A cysteine sits on a surface helix of this GNAT family acetyltransferase from Bacillota, with small alanines nearby and several acidic residues around the edge of the patch. The binder that covers it is a minibinder of 81 residues in three helices.

Target sequence: MITIQPVEMKDIKELAALEACCFPKEEAADEQVLRQRACAFPDSFLVMKRDGAVIGMINGCVSNASVIHDEMYADAALHEPEGRYQTVFGLDVHPDVQHRGYAQMLMHALIERAKQANRAGLVLTCKEQLVSFYKQFGFQNMGVSASVHGGAVWYDMLLKLA

Starting binder: SKFDFRELSRIYHKLNRILKEKAEEDPKYREALEKAKNLLKKAMQTYINMDYAGDEEQEELIKILNEIKDILQKLLDKYSQ

Folding the sequences together gives this model.
Amino acid sequence: MITIQPVEMKDIKELAALEACCFPKEEAADEQVLRQRACAFPDSFLVMKRDGAVIGMINGCVSNASVIHDEMYADAALHEPEGRYQTVFGLDVHPDVQHRGYAQMLMHALIERAKQANRAGLVLTCKEQLVSFYKQFGFQNMGVSASVHGGAVWYDMLLKLA
Amino acid sequence: SKFDFRELSRIYHKLNRILKEKAEEDPKYREALEKAKNLLKKAMQTYINMDYAGDEEQEELIKILNEIKDILQKLLDKYSQ
Repeated sequence: MITIQPVEMKDIKELAALEACCFPKEEAADEQVLRQRACAFPDSFLVMKRDGAVIGMINGCVSNASVIHDEMYADAALHEPEGRYQTVFGLDVHPDVQHRGYAQMLMHALIERAKQANRAGLVLTCKEQLVSFYKQFGFQNMGVSASVHGGAVWYDMLLKLA
Repeated sequence: SKFDFRELSRIYHKLNRILKEKAEEDPKYREALEKAKNLLKKAMQTYINMDYAGDEEQEELIKILNEIKDILQKLLDKYSQ
């Protein structure tokens, strides 16, 4: 049985392991950062489980900014619950179960929550090889980001909802 | 959970919205906003600590969280007038 539900603190150790499997050390959020996010924005921190085991997640704070700023990744106090834009800090699917549509399910679930909350859109940054993936959901490539998170080159992506 | 952190967060964010522009021009409002942000950060850490605490300690941490929420509410009431 596949479920997608808001994060609970009991999930955090498994989520930290998932994050470490999905991203290089320089980019991965550590356990304490994930706990802060779960505290601050649990309604936009969604966990996918298969038969009770964590297999994926999607998370991001809410902001009035239409681009991600690097300080948002580490400072959960920047979350604005009535903000206009849903950010996406991470979209993780465990490597053992990739290419099964789970990432699409997670993104769709967050988009639906953003619609229910009357957000103006969703925003994320991604590496060049993922631009085409996010375009499938209607994200537009806004160009090279000012972000230097993890020392990588990023592209700002925007999905308008209304 | 025995404490609704979302309610505390909503109080902080209403207060932040009121004070943000005023704090640019007046040190009194800037001090109030900094106090509110520090209270939110203390509340987040206290809330996270509840997951590691036994029952007696959790009751004490909930007391601290309610005290922080009350302080934030009083600040919101003061600056909403």

All the structures and binding effects described here are computed predictions, not laboratory measurements.

At the start, the binder's Phe5, Met44 and Tyr47 gather around that cysteine, the target's Cys39. Each step makes one or two swaps in the working design, the best version so far, and is judged against it.

## Step 1: Leu40

The first swap is leucine 40 to arginine, in the binder's second helix, where the leucine rests against the target's Ala77. Predicted binding is reduced, and the variant has no reliable placement on the target. An alanine offers a small nonpolar surface, which probably suits leucine better than a long, charged side chain. Leu40 stays.

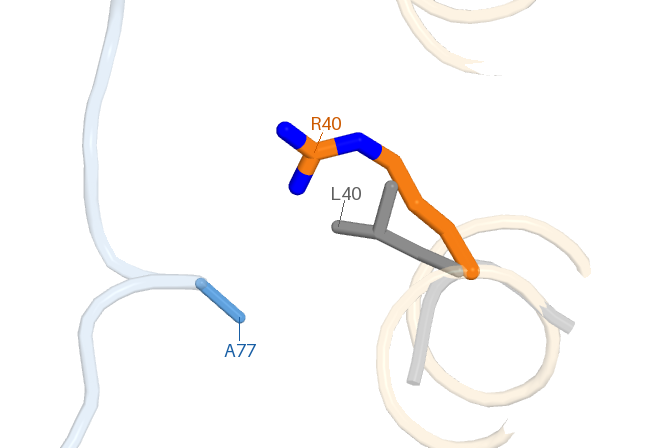
Leucine 40 to arginine, with the old side chain in gray, the new one in orange and the target's Ala77 in blue. Here and below, any dashes link polar atoms that lie close in one sampled model; the text goes by what most predictions agree on, which may be fewer bonds.

## Step 2: Arg6

In the first helix, the binder's Arg6 forms a salt bridge with Asp43 on a target loop. With arginine 6 to valine, predicted binding is reduced. The modelled complex is uncertain, but valine has neither the charge nor the reach for that bridge, a likely reason for the loss.

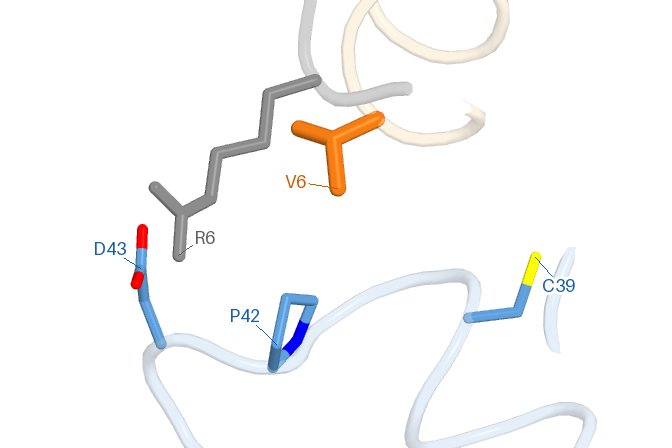
Arginine 6 to valine, beside the target's Cys39, Pro42 and Asp43.

## Step 3: His13 and Met44

This step pairs histidine 13 to arginine with methionine 44 to threonine. His13, in the first helix, hydrogen bonds to the backbone of the target's His79 and leans on its Pro81. Met44, in the second, lies against the target's Cys39 and Ala77.

Together the swaps reduce predicted binding, and no clear binding geometry emerges. Arginine may fit the loop poorly, or threonine may be too short to replace methionine, but their effects cannot be separated.

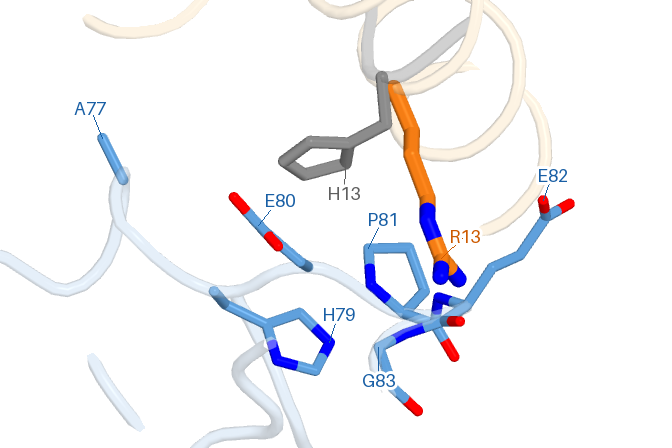
Histidine 13 to arginine, laid onto the working design's pose near the target's His79, Glu80, Pro81 and Glu82.

## Step 4: Lys41

Lysine 41 to arginine changes a second-helix residue that touches the target's Ala77. Predicted binding is reduced even though the charge is preserved, and the binder's position becomes doubtful. The broader tip of arginine might be harder to accommodate, though the original contact does not explain the result.

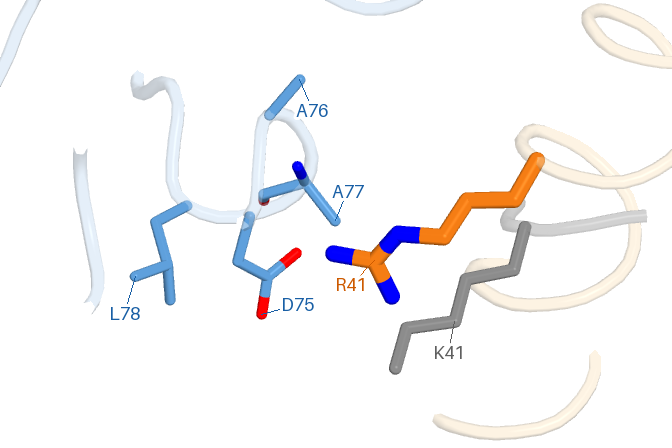
Lysine 41 to arginine, overlaid on the working design's pose with the target's Asp75, Ala76, Ala77 and Leu78.

## Step 5: Arg6 and Tyr52

Here arginine 6 to isoleucine comes with tyrosine 52 to tryptophan. The arginine pairs with the target's Asp43, while the tyrosine, in the second helix, hydrogen bonds to the target's Arg35.

The result is reduced predicted binding, with no trustworthy picture of the new contacts. Isoleucine cannot form a salt bridge and tryptophan lacks the tyrosine hydroxyl, so either swap could be responsible.

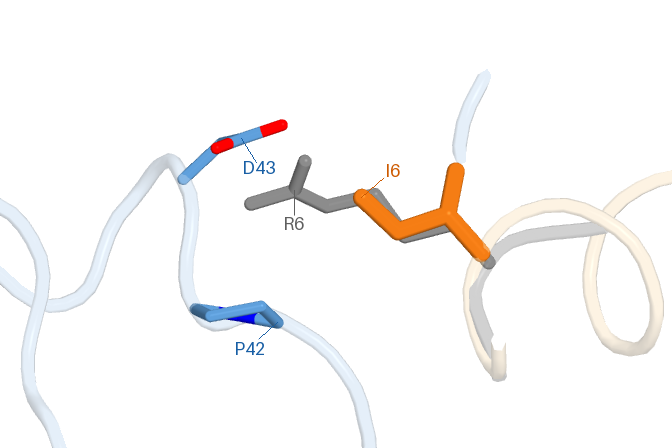
Arginine 6 to isoleucine, placed on the working design's pose beside the target's Pro42 and Asp43.

## Step 6: His13

Histidine 13 to asparagine replaces the ring that meets the target's His79 backbone and Pro81 with a small amide. Predicted binding is reduced, and the binder is not placed with any certainty. Asparagine can make hydrogen bonds, but it may lack the reach and flat surface that histidine offers this loop.

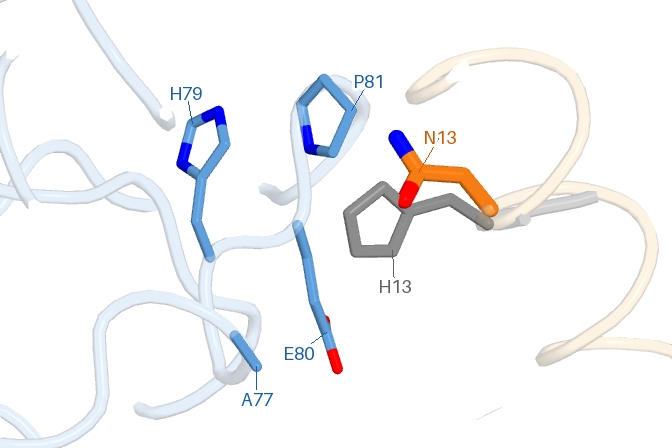
Histidine 13 to asparagine, superimposed on the working design's pose near the target's His79, Glu80 and Pro81.

## Step 7: Ser1 and His13

Serine 1 to glutamate alters the binder's tip, which has no lasting contact with the target. Alongside it, histidine 13 to glutamine changes the partner of the target's His79 and Pro81.

This pair reduces predicted binding and leaves the arrangement of the complex unresolved. Losing the histidine ring would fit the previous step, although the added glutamate may also contribute.

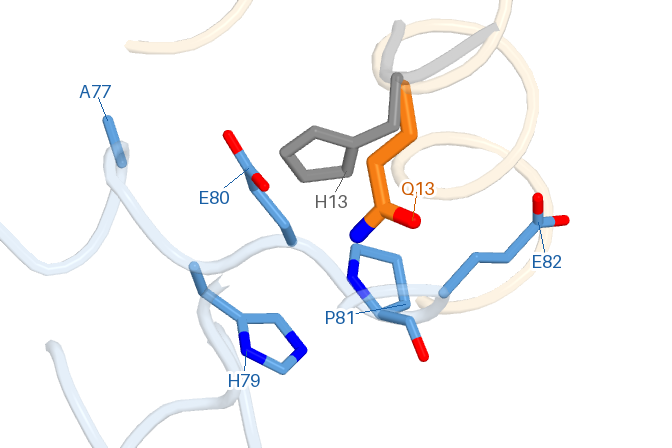
Histidine 13 to glutamine, laid onto the working design's pose by the target's His79, Pro81 and Glu82.

## Step 8: Arg6

Arginine 6 to tyrosine puts an aromatic side chain in place of the one that bridges to the target's Asp43. Predicted binding is reduced, without a dependable model of the interface. Valine, isoleucine and tyrosine differ in size and shape but are all uncharged, which suggests that the positive charge matters here.

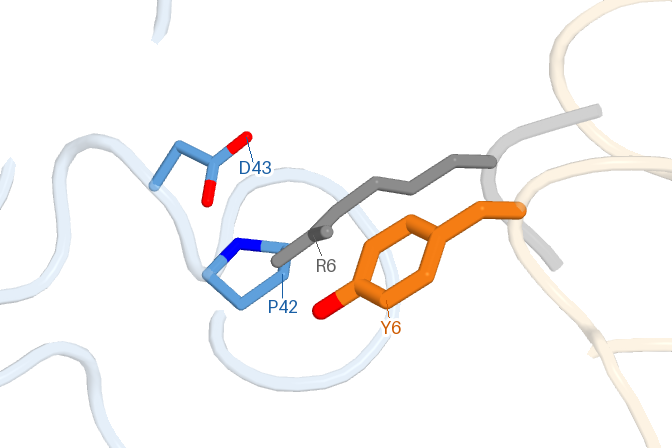
Arginine 6 to tyrosine, next to the target's Pro42 and Asp43.

## Step 9: Met44

The binder's Met44 spans the target's Cys39 and Ala77, and the swap is methionine 44 to histidine. It reduces predicted binding, and the new contacts cannot be read reliably. A rigid, polar ring is probably a poor substitute for a flexible chain that can mold itself to this largely nonpolar surface.

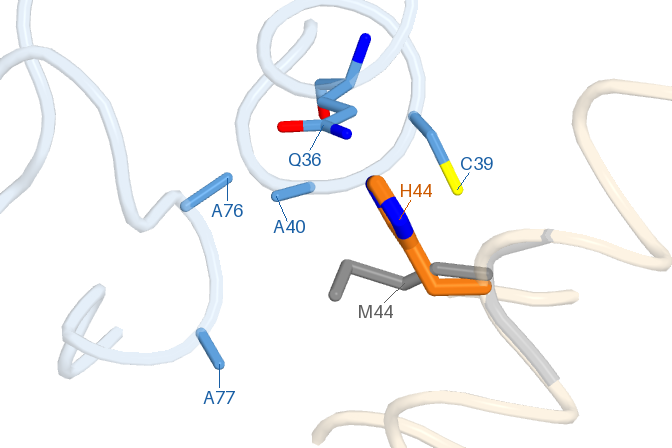
Methionine 44 to histidine, overlaid on the working design's pose among the target's Gln36, Cys39, Ala40, Ala76 and Ala77.

## Step 10: Ser9

Ser9, in the binder's first helix, makes no consistent contact with the target. After serine 9 to aspartate, predicted binding is reduced and the docking is uncertain. One possible reason is that a short, negatively charged side chain loses contact with water near the interface without finding a partner.

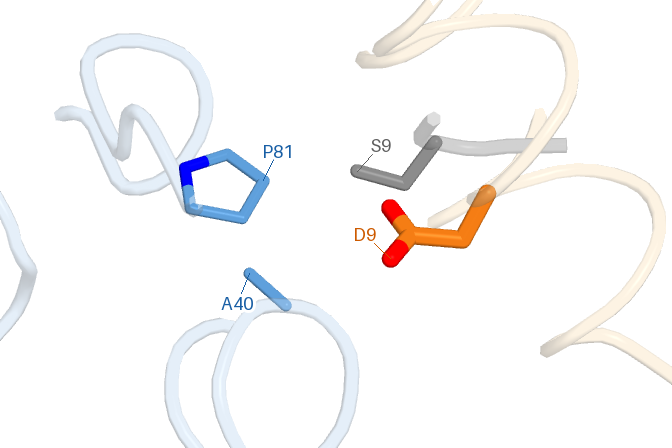
Serine 9 to aspartate, with the target's Ala40 and Pro81.

## Step 11: Met44 and Asn66

Methionine 44 to leucine changes the residue lying over the target's Cys39 and Ala77. It comes with asparagine 66 to glutamate, at a third-helix position that does not steadily touch the target.

Predicted binding is reduced, and no convincing complex results. Branched leucine may fit less well than methionine, but the second swap prevents a firm conclusion. The working design is still the starting sequence.

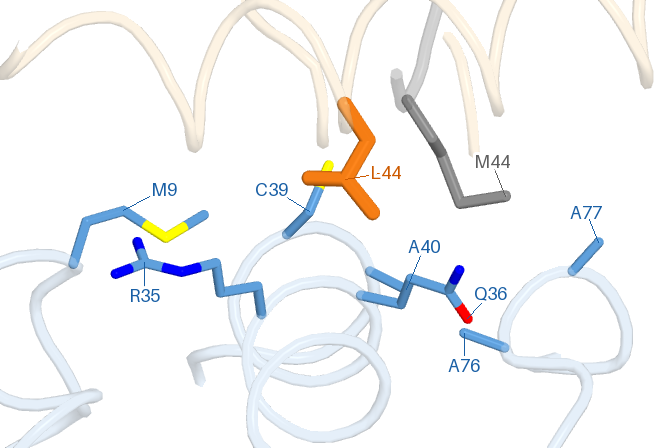
Methionine 44 to leucine, placed on the working design's pose near the target's Gln36, Cys39, Ala76 and Ala77.

## Step 12: Ser9

Serine 9 to glutamine lengthens a first-helix side chain that has no regular partner on the target. Predicted binding is improved. Gln9 hydrogen bonds to the backbone of the target's Ala40, next to the cysteine.

Glutamine reaches farther than serine and, unlike aspartate, is neutral and can donate a hydrogen bond, which plausibly explains both results at this position. Gln9 joins the working design.

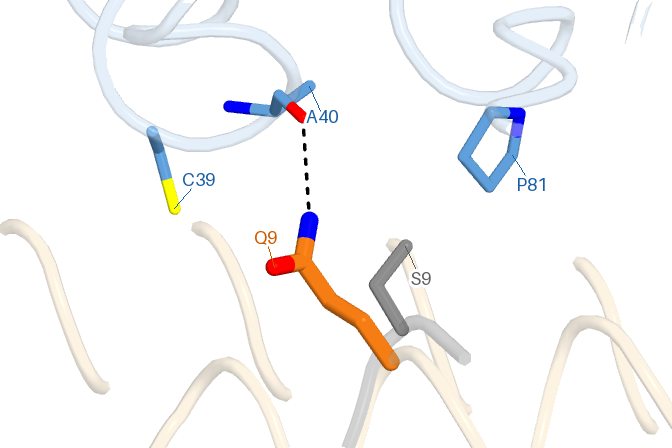
Serine 9 to glutamine, with the target's Cys39, Ala40 and Pro81.

## Step 13: His13

Histidine 13 to asparagine is now made with Gln9 present, in a working design where the histidine rests on the target's Pro81. Once more, predicted binding is reduced.

Asn13 still touches Pro81, while contacts shift elsewhere. The binder's Asp51 leaves the target's Met9 for a salt bridge with its Arg35, and the binder's Tyr47 and Gln9 settle against Met9 and Ala40 respectively. These changes do not readily explain the loss, though a ring may cover proline better than an amide does. His13 stays.

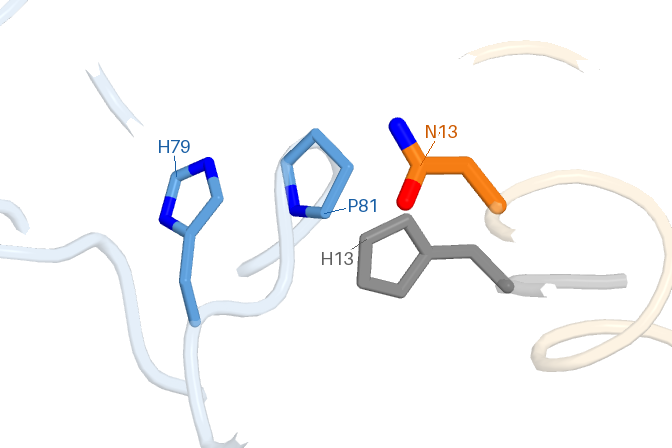
Histidine 13 to asparagine, beside the target's His79 and Pro81.

## Step 14: His13 and Lys41

This step combines histidine 13 to isoleucine and lysine 41 to isoleucine. In the working design, the histidine contacts the target's Pro81, and the lysine touches the target's Ala77 and forms a salt bridge with its Asp75.

Predicted binding is sharply reduced, with no credible placement for the binder. Isoleucine offers neither a ring nor a charge, so both sites may suffer, in unknown proportions. Neither swap is kept.

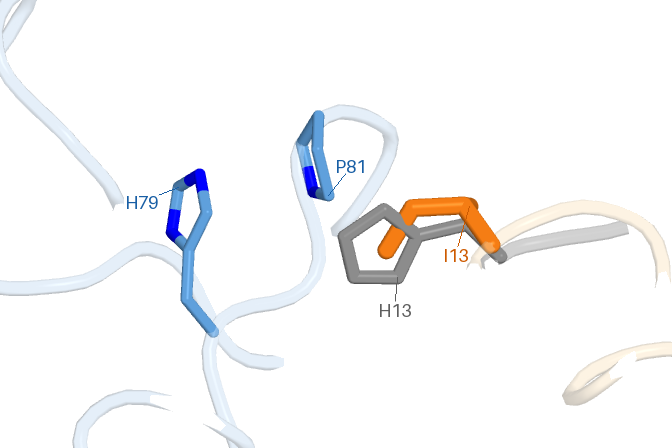
Histidine 13 to isoleucine, facing the target's His79 and Pro81.

## Step 15: Arg30 and Asp51

Both swaps lie in the second helix: arginine 30 to glutamate and aspartate 51 to valine. The arginine has no stable target contact, while the aspartate lies against the target's Met9.

Predicted binding is greatly improved. Val51 keeps the contact with Met9, and the binder's neighboring Tyr52 gains a hydrogen bond to that methionine's backbone. Glu30 finds no steady partner.

A nonpolar valine should suit methionine better than a carboxylate does, making this an appealing explanation. However, reversing the charge at position 30 could matter indirectly, and neither swap is tested alone. Both enter the working design.

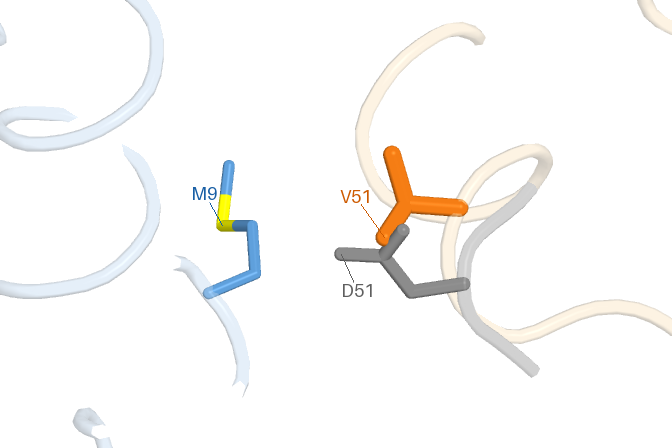
Aspartate 51 to valine, against the target's Met9.

## Step 16: Lys37

Lysine 37 to tyrosine replaces a second-helix residue that forms a salt bridge with the target's Asp75 and touches its Ala77. The swap improves predicted binding.

Tyr37 hydrogen bonds to Asp75 and lies against both Asp75 and Ala77, while the binder's Lys41 loses its own contacts with those residues. A broad ring with a polar tip seems to suit this edge well enough to outweigh the lost salt bridges. Tyr37 is kept.

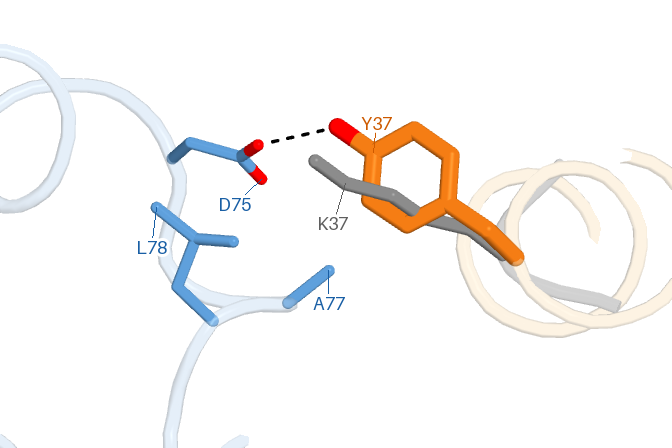
Lysine 37 to tyrosine, with the target's Asp75, Ala77 and Leu78.

## The resulting design

The best design of the series carries Gln9, Glu30, Tyr37 and Val51, and its predicted binding is greatly improved over the start, with a confidently modelled interface.

Final binder: SKFDFRELQRIYHKLNRILKEKAEEDPKYEEALEKAYNLLKKAMQTYINMVYAGDEEQEELIKILNEIKDILQKLLDKYSQ

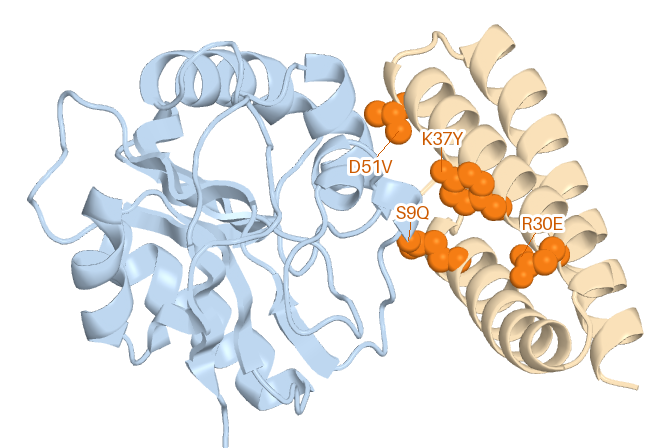
The whole final complex, with the target in pale blue, the binder in pale orange and the side chains that differ from the start as orange spheres.

## What this target wants

The predictions favor a nonpolar center. The binder's Phe5, Met44, Tyr47 and Ile48 surround the target's Cys39, while Tyr37, Leu40 and Met44 cover its Ala77. Flexible methionine is the preferred residue at 44 among the variants tried. Over the target's Met9, a small hydrophobic residue at 51 appears favorable, with the caveat that valine arrives together with Glu30.

Around that center, the models favor polar side chains matched to their partners: arginine at 6 for the target's Asp43, glutamine at 9 for its Ala40 backbone, histidine at 13 for its His79 and Pro81, and tyrosine at 37 for its Asp75. The binder's Tyr52 hydrogen bonds to the target's Arg35 and Met9 backbone. In the final model, the binder's Lys20 and Gln45 also reach the target's Glu80 and Gln32, though no swap tests them.

The predictions argue against an uncharged residue at 6, aspartate at 9, arginine at 40 or 41, and histidine at 44. They also favor leaving His13 in place, since every variant that replaces it, alone or with another swap, has reduced predicted binding.